# Changing a nanobody against bleomycin resistance protein

The surface that our nanobody covered lay on a bleomycin resistance protein from Bacteroidota, where strands, loops and a little helix came together. It was rich in aromatic rings and histidines, with a serine and an aspartate on its helical part.

The target sequence: MSQTIIPIFRIFDYPKAVEFYVNWLGFTIAWEHRFGENSPVYLEITKGDLKLHLSEHHSDATPGSKVLIDYPELESFHKELIAKNYHYMKPGFNEAFWGAWVVNVIDPFGNRLEFFQRIEKPVTP

The starting nanobody: QVQLVESGGGLVQAGGSLRLSCTASGYDFDVIGMAWYRQAPGKERELVAAITFPGGTDYADSVKGRFTISRDNTKNTVSLQMDSLKPEDTAVYYCNAAVLSKKTRRLGEFWGQGTQVTVSS

Here is the predicted structure of the unmutated complex.
Amino acid sequence: MSQTIIPIFRIFDYPKAVEFYVNWLGFTIAWEHRFGENSPVYLEITKGDLKLHLSEHHSDATPGSKVLIDYPELESFHKELIAKNYHYMKPGFNEAFWGAWVVNVIDPFGNRLEFFQRIEKPVTP
Amino acid sequence: QVQLVESGGGLVQAGGSLRLSCTASGYDFDVIGMAWYRQAPGKERELVAAITFPGGTDYADSVKGRFTISRDNTKNTVSLQMDSLKPEDTAVYYCNAAVLSKKTRRLGEFWGQGTQVTVSS
Repeated sequence: MSQTIIPIFRIFDYPKAVEFYVNWLGFTIAWEHRFGENSPVYLEITKGDLKLHLSEHHSDATPGSKVLIDYPELESFHKELIAKNYHYMKPGFNEAFWGAWVVNVIDPFGNRLEFFQRIEKPVTP
Repeated sequence: QVQLVESGGGLVQAGGSLRLSCTASGYDFDVIGMAWYRQAPGKERELVAAITFPGGTDYADSVKGRFTISRDNTKNTVSLQMDSLKPEDTAVYYCNAAVLSKKTRRLGEFWGQGTQVTVSS
């Protein structure tokens, strides 16, 4: 038996969400739904094993949430993000005090994603 | 294959209440949203109330404060509690469900056959 978490992020603008999550971060839209042409959207995005939901519905999530994401090969991902030259930010690739590499991004709505990769140090020398 | 079974319609005096119910039945699906629509004679069908997978709700302006949509995820049932009914609420009410096939991961929409609500003055 495996248990999982699906974070739900509040979004306010579908095109800006697509620009950030799909076009820049490289998520894929698994499915999306609206009850009517001008109704709020609810969608699932995925990247590898990562799964997030994004909602324009005001009661589905509180804006400004944060997730930490354990992400292998983080330096390679960071180089990819920089090479895409996203208009609104250029995130760093930094060593955190708690022993991990980190890349921090903030979506257009204030939701925060901290991608991290623990530094494996068999420290005996 | 998903089927929607509606109940609870009928005739009621203005100011009265009705509770509509809709149950999605079938296998191998997840319901990701359910809604009630209505259509009066000679009018376009309109969204009345909707509820999303995590429980967020949305209402037409004309019913806010009078109608309440609720969902029981363990039974795949949505209910619409309609209070302070007006003659203008007279319509056929349709249940709608957005579902995700567990097998194919494809999104589909299904509709009930409709239930008549008549509000007399």

Every statement here about binding came from a computed assessment of a modelled complex, so neither structures nor outcomes were measured. Residues are numbered sequentially along each chain, without an antibody numbering scheme.

At the start, binder Ala35, Leu47 and Ala50 gathered around the target's Phe35, whose backbone formed a hydrogen bond with binder Tyr37. The binder's CDR3 loop lay against target Trp31 and His33, while CDR2 reached target Tyr42, His57, Ser59 and Asp60. Each candidate was made from the best design so far, the parent, and compared with it.

## Thr52 to Gln and Leu107 to His

Changing Thr52 to Gln in CDR2 and Leu107 to His in CDR3 gave a far poorer predicted binder. The threonine had rested against target His57 and hydrogen-bonded to target Asp60, and the leucine had leaned on target His33. The candidate could not be placed reliably on the target, so we had no new contacts to inspect and could not blame either change alone. The parent stayed.

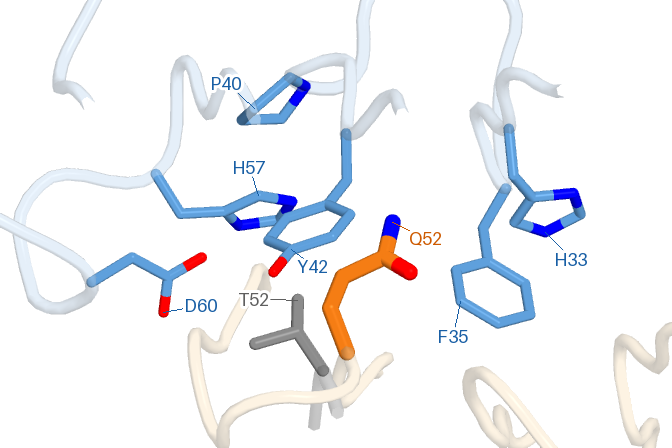
Binder Thr52 to Gln near target His33, Phe35, Tyr42, His57 and Asp60, with the old side chain gray, the new one orange and the target's residues blue. Here and below, any dashes link polar atoms that lie close in one sampled model; some don't hold up in repeat predictions, and the text doesn't count them.

## Leu107 to Gly

With Leu107 to Gly alone, predicted binding was essentially unchanged. Removing this CDR3 side chain ended its contact with target His33, and binder Glu109 lost its hydrogen bond to the same histidine. Meanwhile, binder Phe53 settled against target Tyr42 and His53. Either the leucine contributed little or the new packing made up for it. We kept the parent.

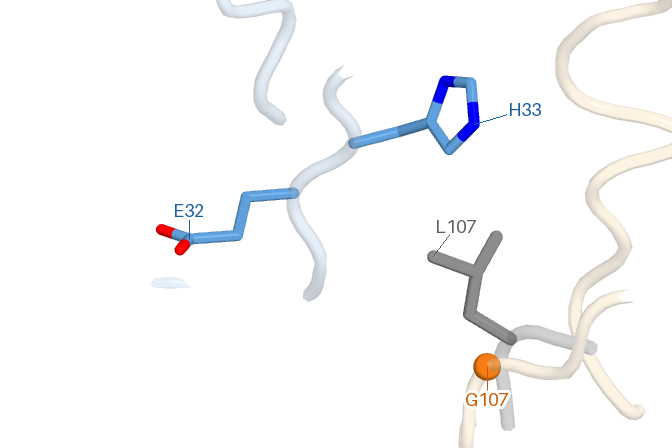
Binder Leu107 to Gly beside target Glu32 and His33.

## Gly33 to Phe and Leu100 to Thr

Gly33 to Phe in CDR1, together with Leu100 to Thr in CDR3, was predicted to impair binding. The glycine had only grazed target Phe35, whereas the new ring touched target Trp31, His33, Phe35 and Tyr42. The threonine still met target Trp31, as the leucine had.

However, hydrogen bonds disappeared between binder Gly56 and target Asp60, and between binder Glu109 and target His33. The ring may have wedged the partners apart, though the smaller, more polar threonine could also have cost something. Both changes were dropped.

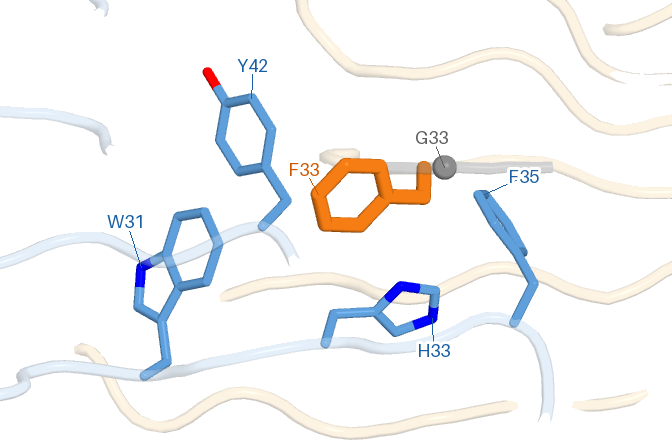
Binder Gly33 to Phe among target Trp31, His33, Phe35 and Tyr42.

## Ala35 to Gly and Gly56 to Ala

The candidate with Ala35 to Gly in CDR1 and Gly56 to Ala in CDR2 ranked about level with the parent. Without its methyl group, binder position 35 lost most of its contact with target Phe35. The methyl added at position 56 reached target His57, and the backbone there still bonded to target Asp60. A small loss and a small gain may have cancelled, or neither may have mattered. The starting design remained the parent.

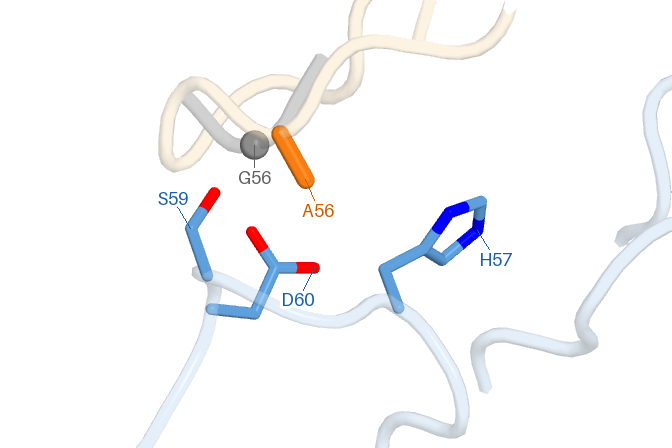
Binder Gly56 to Ala alongside target His57, Ser59 and Asp60.

## Pro54 to Leu and Gly56 to Asn

Two CDR2 changes, Pro54 to Leu and Gly56 to Asn, brought a predicted gain. The proline had touched target Ile8, Tyr42 and Asp60, while the leucine kept only Tyr42, which binder Phe53 now joined. The glycine had offered just a backbone hydrogen bond to target Asp60. Asparagine, whose amide can both donate and accept, bonded to target Ser59 and Asp60 and lay against His57.

Binder Thr52 left target His57 and Asp60 for Phe35, and binder Glu109 lost its bond to target His33. The loop plausibly fitted better, with hydrocarbon against the tyrosine and an amide against the polar helix, but we could not divide the credit. This candidate became the parent.

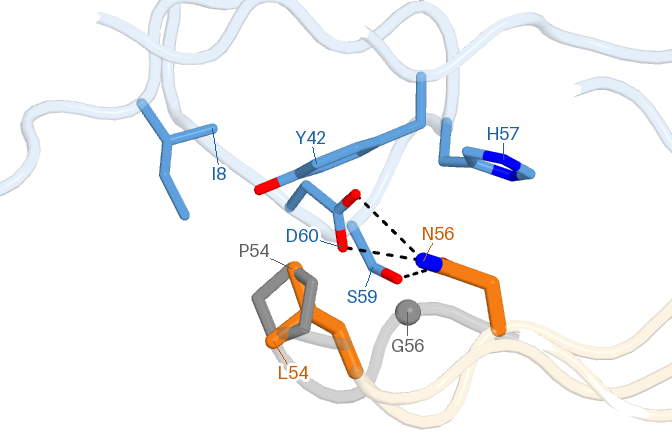
Binder Pro54 to Leu and Gly56 to Asn with target Ile8, Tyr42, His57, Ser59 and Asp60.

## Leu54 to Ile

Leu54 to Ile, in the same loop, ranked lower. The isoleucine kept the contact with target Tyr42 and added one with target Asp60. Since the two side chains are isomers, shape was the likely issue: branching next to the backbone may have suited this loop less well, or crowded the carboxylate. The leucine stayed.

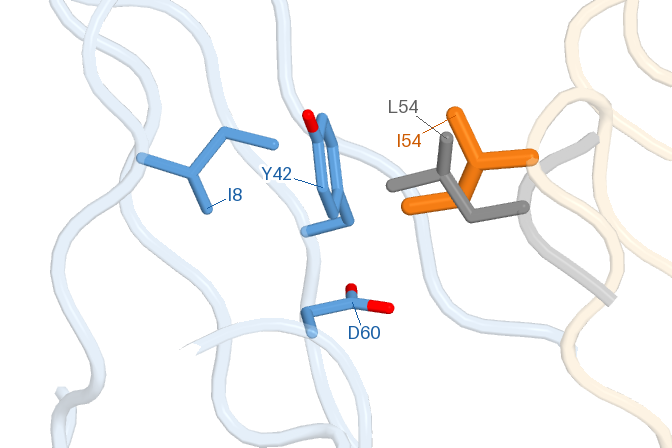
Binder Leu54 to Ile near target Ile8, Tyr42 and Asp60.

## Leu54 to Phe and Asn56 to Met

Predicted binding was sharply reduced by Leu54 to Phe with Asn56 to Met, both in CDR2. No trustworthy complex emerged. A methionine side chain could not replace the amide's hydrogen bonds to target Ser59 and Asp60, and phenylalanine may have been too bulky beside target Tyr42. Either could have been responsible, and neither was kept.

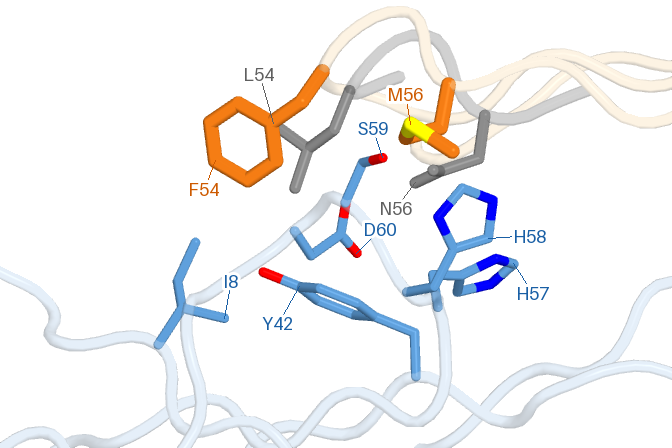
Binder Leu54 to Phe and Asn56 to Met with target Ile8, Tyr42, His57, Ser59 and Asp60.

## Ala98 to Val

Ala98 to Val, at the base of CDR3, made no real difference to predicted binding. Valine sat against target His33 as alanine had, while binder Leu107 shifted from that histidine to target Trp31. There seemed to be room for the extra hydrocarbon but no reward for it, so the parent stood.

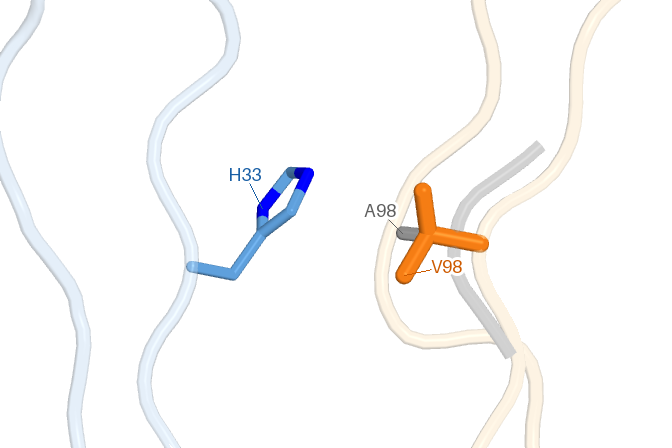
Binder Ala98 to Val against target His33.

## Gly33 to Thr

In CDR1, Gly33 to Thr made a poorer predicted binder. Where glycine had just brushed target Phe35, threonine pressed on both Phe35 and His33 and hydrogen-bonded to the histidine. Binder Ile32, however, lost its contact with target His33. As with phenylalanine, added contacts did not bring a better prediction, suggesting that the site needed glycine's small size or backbone freedom. We kept the glycine.

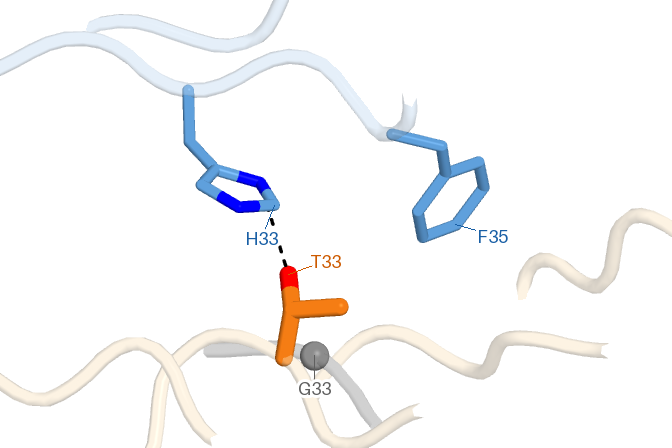
Binder Gly33 to Thr next to target His33 and Phe35.

## Phe53 to Val

A predicted loss followed Phe53 to Val in CDR2. The phenylalanine had rested on target Tyr42, but the shorter valine made no lasting contact with the target. Hydrophobic character alone was apparently not enough without the reach and broad face of the ring. The phenylalanine was retained.

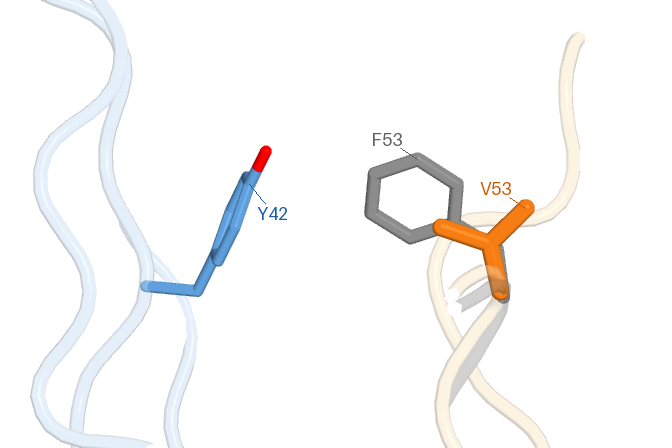
Binder Phe53 to Val near target Tyr42.

## Leu100 to Ile

Leu100 to Ile in CDR3 left predicted binding about where it was. Both side chains lay against target Trp31, whose broad indole ring seemed to accept either shape. The same swap had been unfavorable at binder position 54, so its effect depended on the surroundings. The parent was kept.

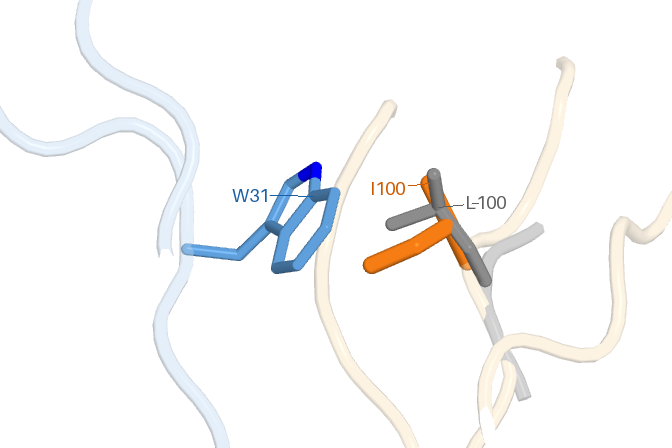
Binder Leu100 to Ile against target Trp31.

## Gly33 to Tyr

With Gly33 to Tyr in CDR1, the candidate ranked far lower. The glycine's slight touch on target Phe35 gave way to a model with no dependable binding arrangement. We could not see a specific clash, but the result agreed with a site that had little room for a side chain. The change was discarded.

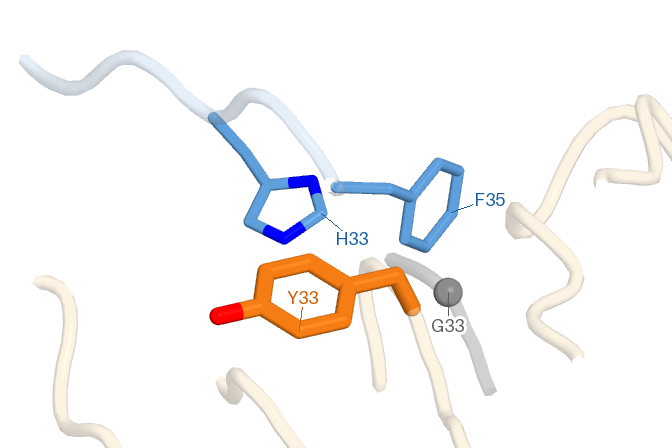
Binder Gly33 to Tyr with target His33 and Phe35.

## Thr52 to Trp

Thr52 to Trp in CDR2 was predicted to improve binding. In the parent, the threonine touched only target Phe35. Tryptophan spread across target His33, Arg34, Phe35, Tyr42 and His57, and hydrogen-bonded to His57. A large, flat ring with a hydrogen-bond donor probably suited this aromatic hollow, which the smaller, flexible glutamine tried earlier could not have filled in the same way.

Elsewhere, binder Asp58 bonded to target Ser39, binder Ala98 reached target Phe35, and binder Leu107 met target Trp31, while binder Ile32 left target His33. Binder Arg105 lost a salt bridge with target Glu44 but also escaped the like charge of target Lys51. This candidate became the parent.

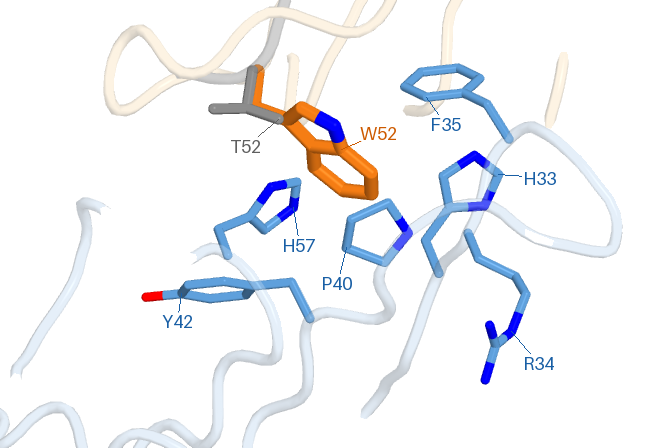
Binder Thr52 to Trp among target His33, Arg34, Phe35, Pro40, Tyr42 and His57.

## Met34 to Glu

Met34 to Glu in CDR1 gave a better predicted binder. Neither side chain made more than glancing contact with target Phe35, and the only other difference was that binder Asp58 traded its hydrogen bond to target Ser39 for packing against target Pro40. The contacts did not explain the gain. This position usually points into a nanobody's core, so a charge there would merit a check on folding. The change was carried forward.

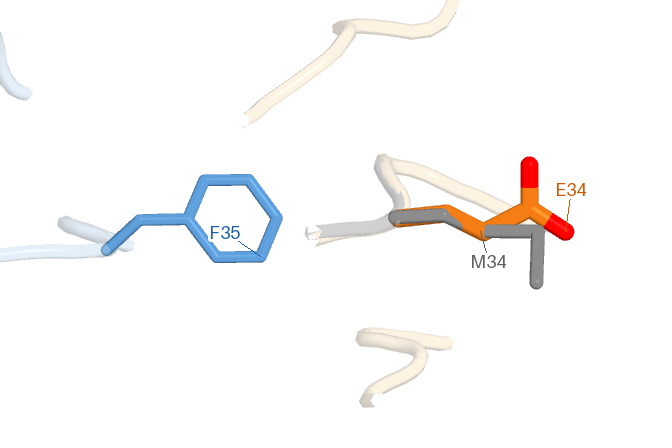
Binder Met34 to Glu near target Phe35.

## Gly33 to Asp

Next door in CDR1, Gly33 to Asp produced a large predicted loss. Unlike the glycine, the aspartate hydrogen-bonded to target His33 and pressed against His33 and Phe35. Yet binder Tyr37 and Leu47 lost their packing on target Phe35, and binder Trp52 lost target His33. A side chain here again seemed to disturb the surrounding fit, and burying a charge may have added to the cost. The parent stayed.

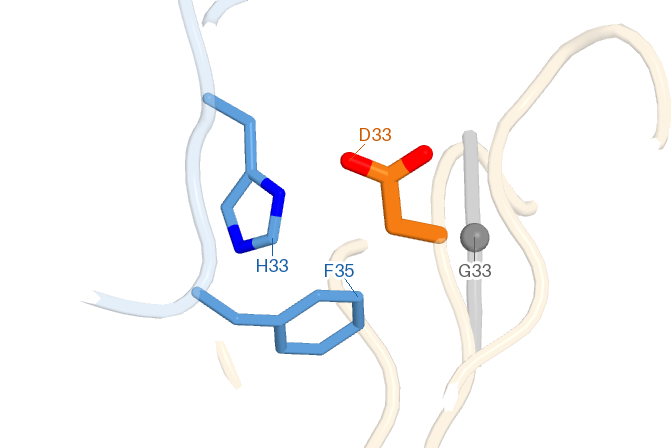
Binder Gly33 to Asp beside target His33 and Phe35.

## The design and its target

The best design overall carried Met34 to Glu, Thr52 to Trp, Pro54 to Leu and Gly56 to Asn. It was a far better predicted binder than the start, with a confidently modelled interface.

Its sequence: QVQLVESGGGLVQAGGSLRLSCTASGYDFDVIGEAWYRQAPGKERELVAAIWFLGNTDYADSVKGRFTISRDNTKNTVSLQMDSLKPEDTAVYYCNAAVLSKKTRRLGEFWGQGTQVTVSS

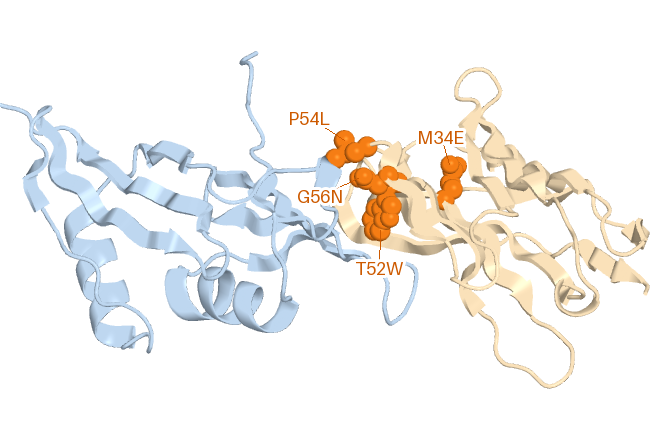
The whole final complex, with the target pale blue, the binder pale orange and the side chains that differ from the start as orange spheres.

The predictions favored a binder that enclosed target Phe35, using small residues at 35 and 50 together with framework Tyr37 and Leu47. They favored tryptophan at binder position 52, spanning target His33, Phe35, Tyr42 and His57, and both Phe53 and Leu54 against target Tyr42. Alongside that leucine, they favored an amide at 56 facing target Ser59 and Asp60. Glu34 was preferred too, for reasons the contacts left open.

CDR3 was more forgiving over target Trp31 and His33, accepting leucine or isoleucine at 100, alanine or valine at 98, and even glycine at 107. The things to avoid were shrinking Phe53 to valine, putting isoleucine at 54, and the pairs Gln52 with His107 and Phe54 with Met56. Above all, the predictions favored leaving binder Gly33 alone: every candidate that replaced it ranked lower, even when the new side chain added contacts.